Target, a glutathione S-transferase from Kordiimonadales (possibly one domain of the protein): MKLFVSPTSPYVRKVLIAAIELGLADKLQLVTVNTLPTKQDPVIIAINPLGKIPALQIDDGTVLYDSRVILEYLNTVGKGTLIPTGGNAHWRALRLQALSDGLLDAAVAARYETALRPAPLQWQQWVDAQTGKIVAALDALQREALYESGITVAEISAYAALDYLDFRFDHLDWRSGRTALADFFEAFSKRKSVQSLPTRAA

Starting design, a 71-residue minibinder: SEDDEKNRRQLEQLEDMLEFAKANGDEEAQKEIEELIKSKRAGDPKAKISNIELLRWRWAAMARAQERAAQ

The site covered a strand stretch of the target at L28 to T32, the neighboring A25 to K27, a patch around V5 to P7, and the C-terminal region from Q195 onward. The binder's third helix lay across most of it, using N51, I52, L55, R56, W59 and M62. From the first helix, binder E2 and K6 formed salt bridges with target K27 and D26, and binder R9 hydrogen bonded to target Q29.

All structures here were computed, so every effect on binding is a prediction and not a measurement. Replacements always refer to the binder, and each mutant was made from, and compared with, the best design so far, which I'll call the working design.

The first mutant, N51A+M62I+Q66H, was predicted to bind far worse. Binder N51 had hydrogen bonded to the backbone of target D26 and L28, which an alanine side chain cannot do. Binder M62 had rested on target T32, while Q66 only grazed target A202. The mutant could not be placed reliably on the target, so the lost hydrogen bonds were a plausible cause but could not be singled out.

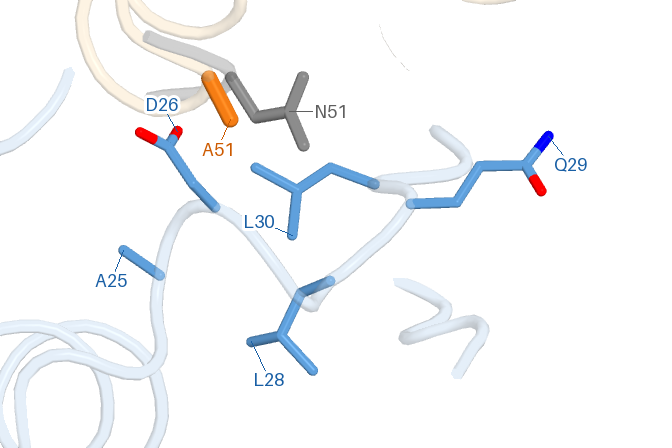
N51A overlaid on the earlier pose near target D26 and L28, with the old side chain gray, the new one orange and target residues blue. These views use one predicted model apiece and draw its polar contacts as dashes; the text follows the consensus of the predictions, so the two can differ.

R9Y+N51L+L55F was strongly disfavored by the calculation, and its binding mode was uncertain. Leucine is about the size of asparagine but offers no polar group to the target backbone. Phenylalanine added bulk where binder L55 had fitted against target L30 and P198, and tyrosine displaced the arginine that bonded to target Q29. Any of these could have contributed.

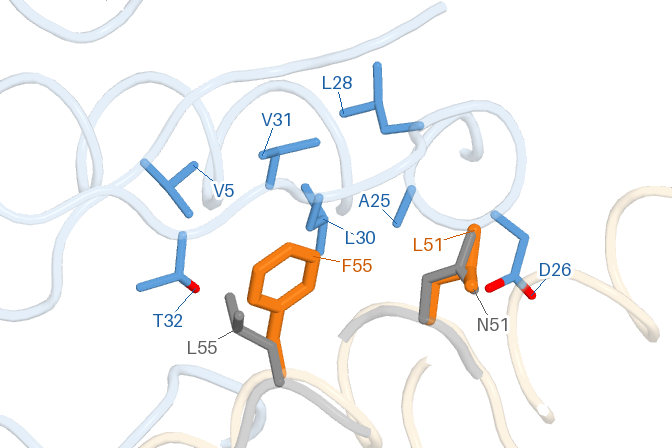
L55F and N51L overlaid on the earlier pose, with target D26, L28 and L30.

R41K+N51Q+Q66A ranked far worse, again without a dependable model of the complex. These were mild changes on paper: binder R41, in the second helix, had no lasting target contact, Q66 had very little, and glutamine kept the amide of N51 on a longer arm. The old contacts did not explain so large a drop.

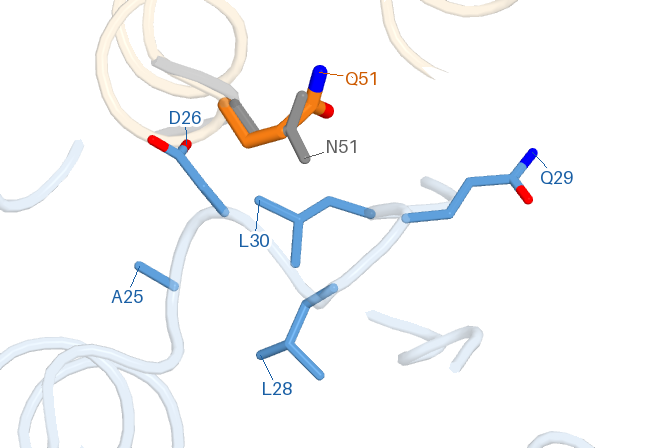
N51Q overlaid on the earlier pose, beside target A25, D26 and L28.

With L55M+R56F+R58L, predicted binding got worse. Binder R56 had hydrogen bonded to the backbone of target Q195, S196 and L197 while lying against S196 to P198. Phenylalanine could supply packing but not those bonds, making it a reasonable suspect. However, methionine also changed the shape facing target L30 and P198, leucine removed a charge near target T32, and the new pose was too uncertain to separate the effects.

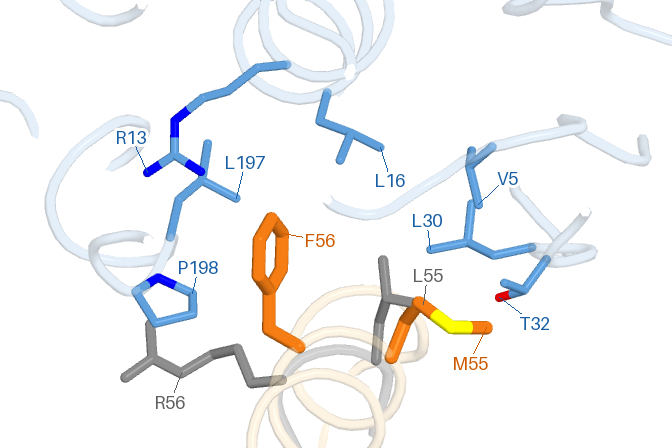
R56F and L55M with target L30, L197 and P198.

R58E ranked better and became the working design. The arginine had hardly reached target T32, whereas the glutamate hydrogen bonded to it. A carboxylate is a good acceptor for a threonine hydroxyl, which probably explains part of the gain. Binder N51 also picked up a backbone hydrogen bond at target A25, and binder M62 met target P7, suggesting that the helix had settled a little differently.

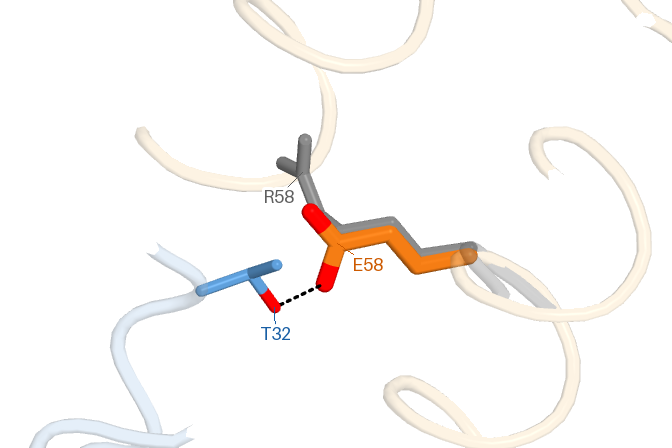
R58E beside target T32.

The calculation strongly disfavored K6I+E58G+A63I and gave no trustworthy placement. Isoleucine at binder position 6 could not keep the salt bridge to target D26. Glycine removed the side chain just shown to bond to target T32, and it also tends to destabilize helices. Position 63, which had only brushed target A201, received a bulkier branched group. The individual costs remained unknown.

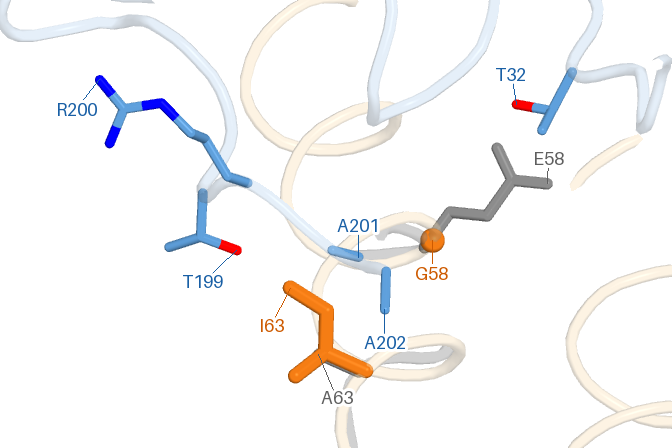
A63I and E58G overlaid on the earlier pose, with target T32 and A201.

S50T left the ranking about the same. This position sat in the loop before the binder's third helix, and serine and threonine both made only glancing contact with target D26. Binder R56 lost its hydrogen bonds to the backbone of target S196 and L197 in this model, with no evident penalty. The replacement was not kept.

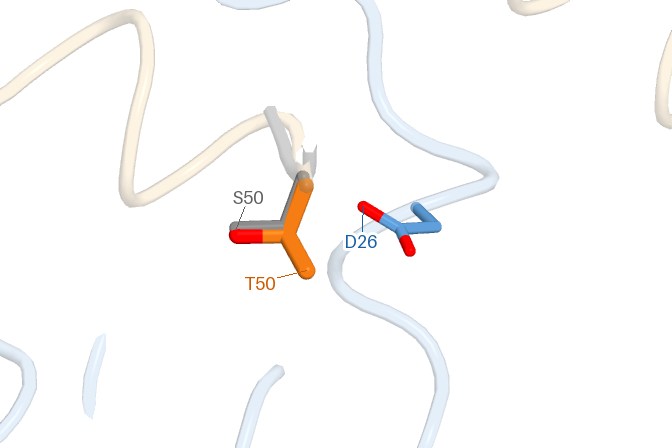
S50T next to target D26.

R9F+A63D was favored by the calculation, and both replacements were carried forward. In the working design, binder R9 had been packing against target Q29, and phenylalanine kept that contact with a flat, less flexible side chain. Aspartate at 63 made fuller contact with target A201 than alanine had, although binder M62 came away from target P7. Better packing at either position may have helped, but neither replacement was tested alone.

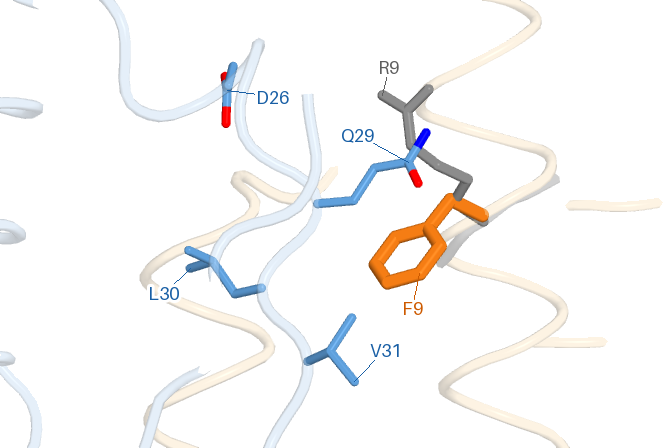
R9F with target Q29, L30 and V31.

E5F+I52S+D63E was predicted to bind much worse, and no convincing complex emerged. Binder I52 had nestled among target I20, A25 and S196, a largely nonpolar spot that a small polar serine would probably fill poorly. Phenylalanine also removed the hydrogen bonding group that binder E5 had offered target Q29, and glutamate lengthened the side chain against target A201, so serine could not take all the blame.

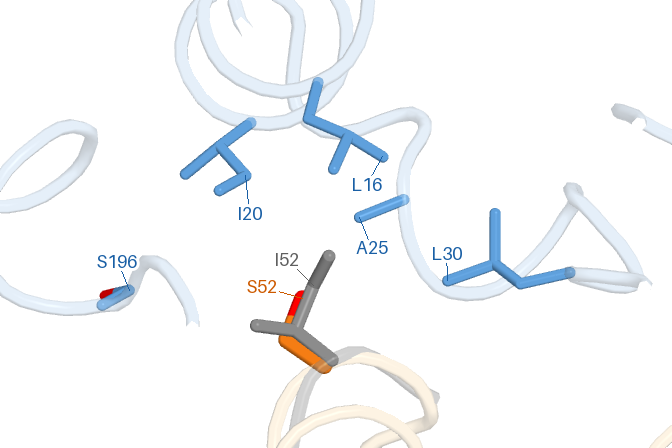
I52S overlaid on the earlier pose, among target I20, A25 and S196.

S50T, tried again with F9 and D63 now in place, made no appreciable difference to predicted binding. As before, the extra methyl group left the binder loop only skimming target D26, and the working design kept its serine.

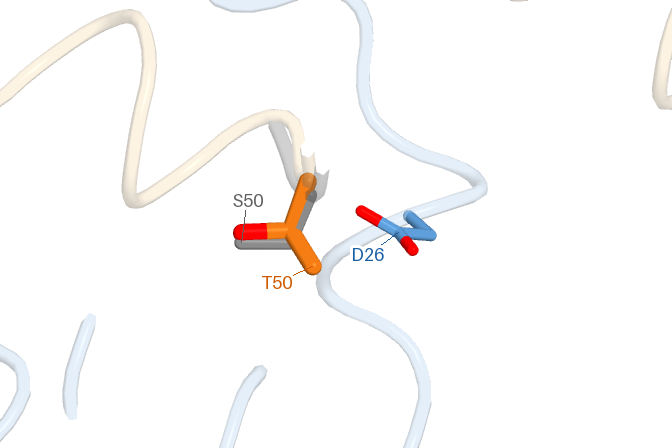
S50T and the nearby target D26.

D16K+S50T+N51Q ranked better and took over as the working design. Binder Q51 kept a main-chain hydrogen bond to target D26 and a bond to the backbone of L28, and added packing against L28. It gave up the bonds that asparagine had made to the backbone of target A25 and D26, and binder K6 stopped packing on D26. T50 stayed marginal, and position 16 in the first helix stayed out of steady contact.

The longer glutamine may have fitted L28 better, but the gain belonged to the combination. Since N51Q had also been part of a much poorer mutant, its effect evidently depended on the accompanying replacements or the background.

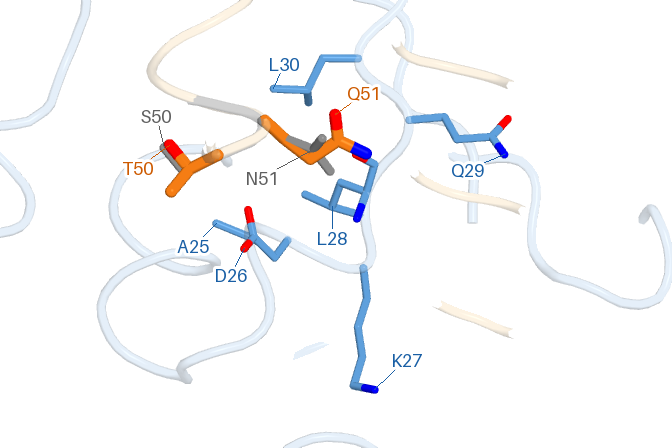
N51Q and S50T with target A25 through L30.

R64F ranked far worse, and the binder no longer had a well-defined place on the target. Binder R64, in the third helix, had made no consistent target contact, so the interface did not explain this. Exchanging a charged, helix-friendly residue for an aromatic one might have disturbed the binder itself, though that was only a guess.

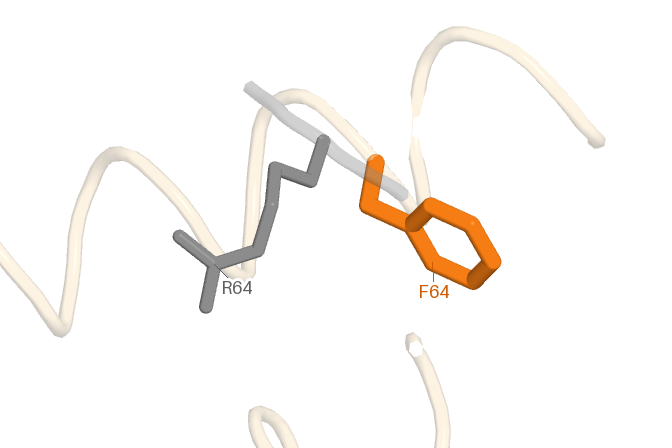
R64F, with no target residue close enough to be drawn.

For Q30A+Q51N+E67A, the calculation showed no real preference, and the working design was retained. Binder positions 30 and 67 lacked steady target contacts before and after. Asparagine at 51 regained its side-chain bond to the backbone of target D26 and lost the packing on L28, while binder K6 and T50 both packed on D26. Either amide therefore seemed workable here, which argued against crediting glutamine alone for the earlier gain.

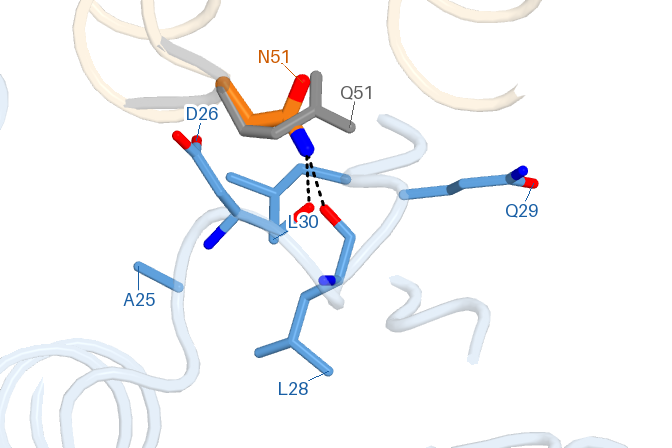
Q51N with target A25, D26 and L28.

E32R+E34R was predicted to bind about as well as the working design and was not adopted. Both positions lay in the binder's second helix, and neither engaged the target as glutamate or as arginine. That probably explains why such a large shift in charge had so little effect.

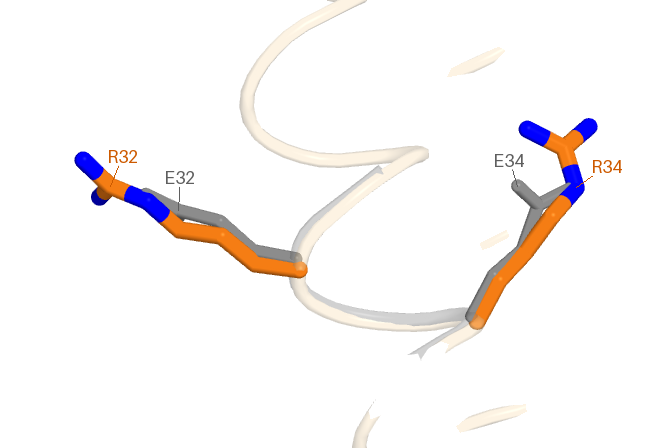
E32R and E34R, with no target residue within drawing range.

F9R+E58R+Q66L was heavily disfavored by the calculation, with the pose left unresolved. By this stage binder F9 lay along target Q29, L30 and V31, and E58 still hydrogen bonded to target T32. Restoring both arginines removed that ring and that carboxylate, consistent with the earlier gains. Binder Q66 had no steady contact, but every mutant that replaced it had fared badly, so leucine could not be assumed harmless.

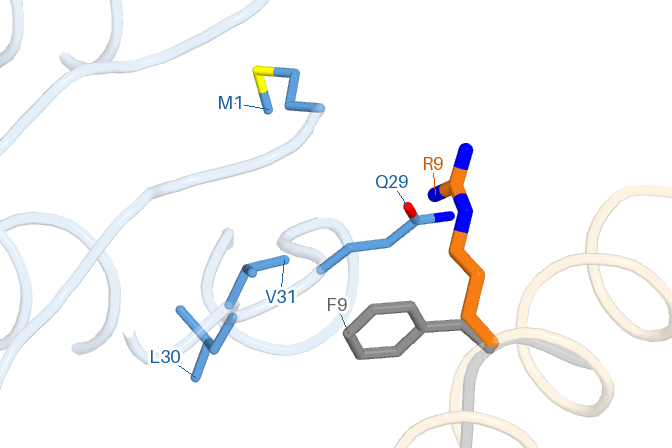
F9R overlaid on the earlier pose, along target Q29, L30 and V31.

Q30A on its own ranked essentially level with the working design and was not kept. Neither side chain at this second-helix position made steady contact with the target, in keeping with the lack of an effect.

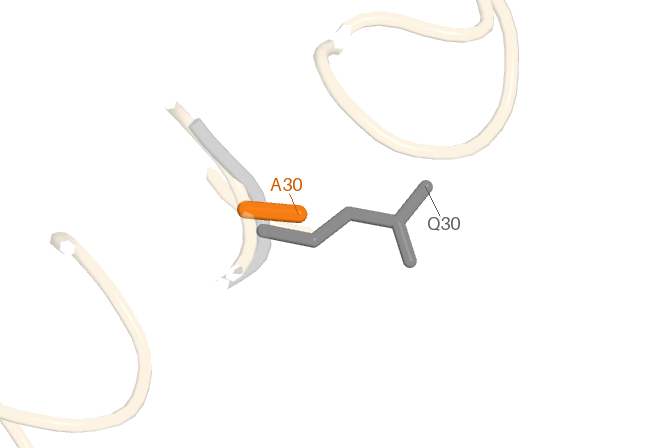
Q30A, with no target residue near enough to show.

The best design overall was the one reached with D16K+S50T+N51Q, which differed from the start by R9F+D16K+S50T+N51Q+R58E+A63D. It was predicted to bind far better than the starting design, and its interface was modeled with confidence.

Final design: SEDDEKNRFQLEQLEKMLEFAKANGDEEAQKEIEELIKSKRAGDPKAKITQIELLRWEWAAMDRAQERAAQ

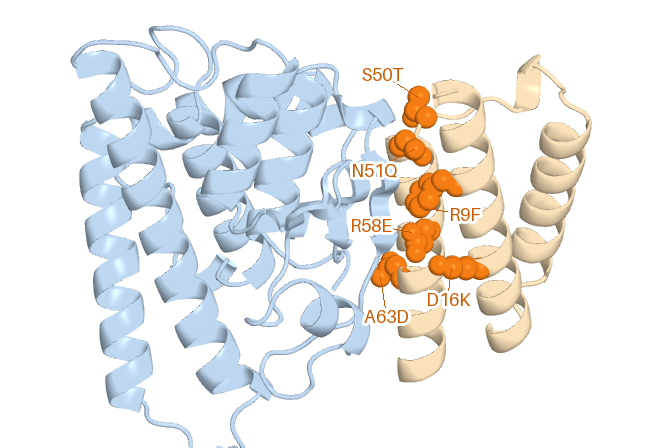
The whole final complex, with the target pale blue, the binder pale orange and the side chains that differ from the start as orange spheres.

For this target, the predictions favored a third helix that combined nonpolar packing with well-placed hydrogen bonds. Binder I52 filled the space by target I20, A25 and S196, L55 covered target L30 and P198, and W59 lay on target V5 to P7 and P198 while bonding to T32, which binder M62 also contacted. The target's backbone was met by an amide, N or Q, at binder position 51 near D26 and L28, and by binder R56 near S196 and L197. These assignments rested on the models and on combined replacements, and W59 was never varied.

The clearest single preference was for glutamate over arginine at binder position 58, as an acceptor for target T32. Binder F9 along target Q29 to V31 and binder D63 against target A201 were favored as a pair, while binder E2 and K6 supplied opposite charges to target K27 and D26.

The predictions argued against combinations that made binder position 51 nonpolar, made 52 small and polar, or stripped the polar groups from 6, 56 or 58. They also disfavored phenylalanine at 64 and gave reason for caution at 66, although neither position held the target steadily. Replacements at binder 30, 32 and 34, or S50T by itself, offered no predicted gain.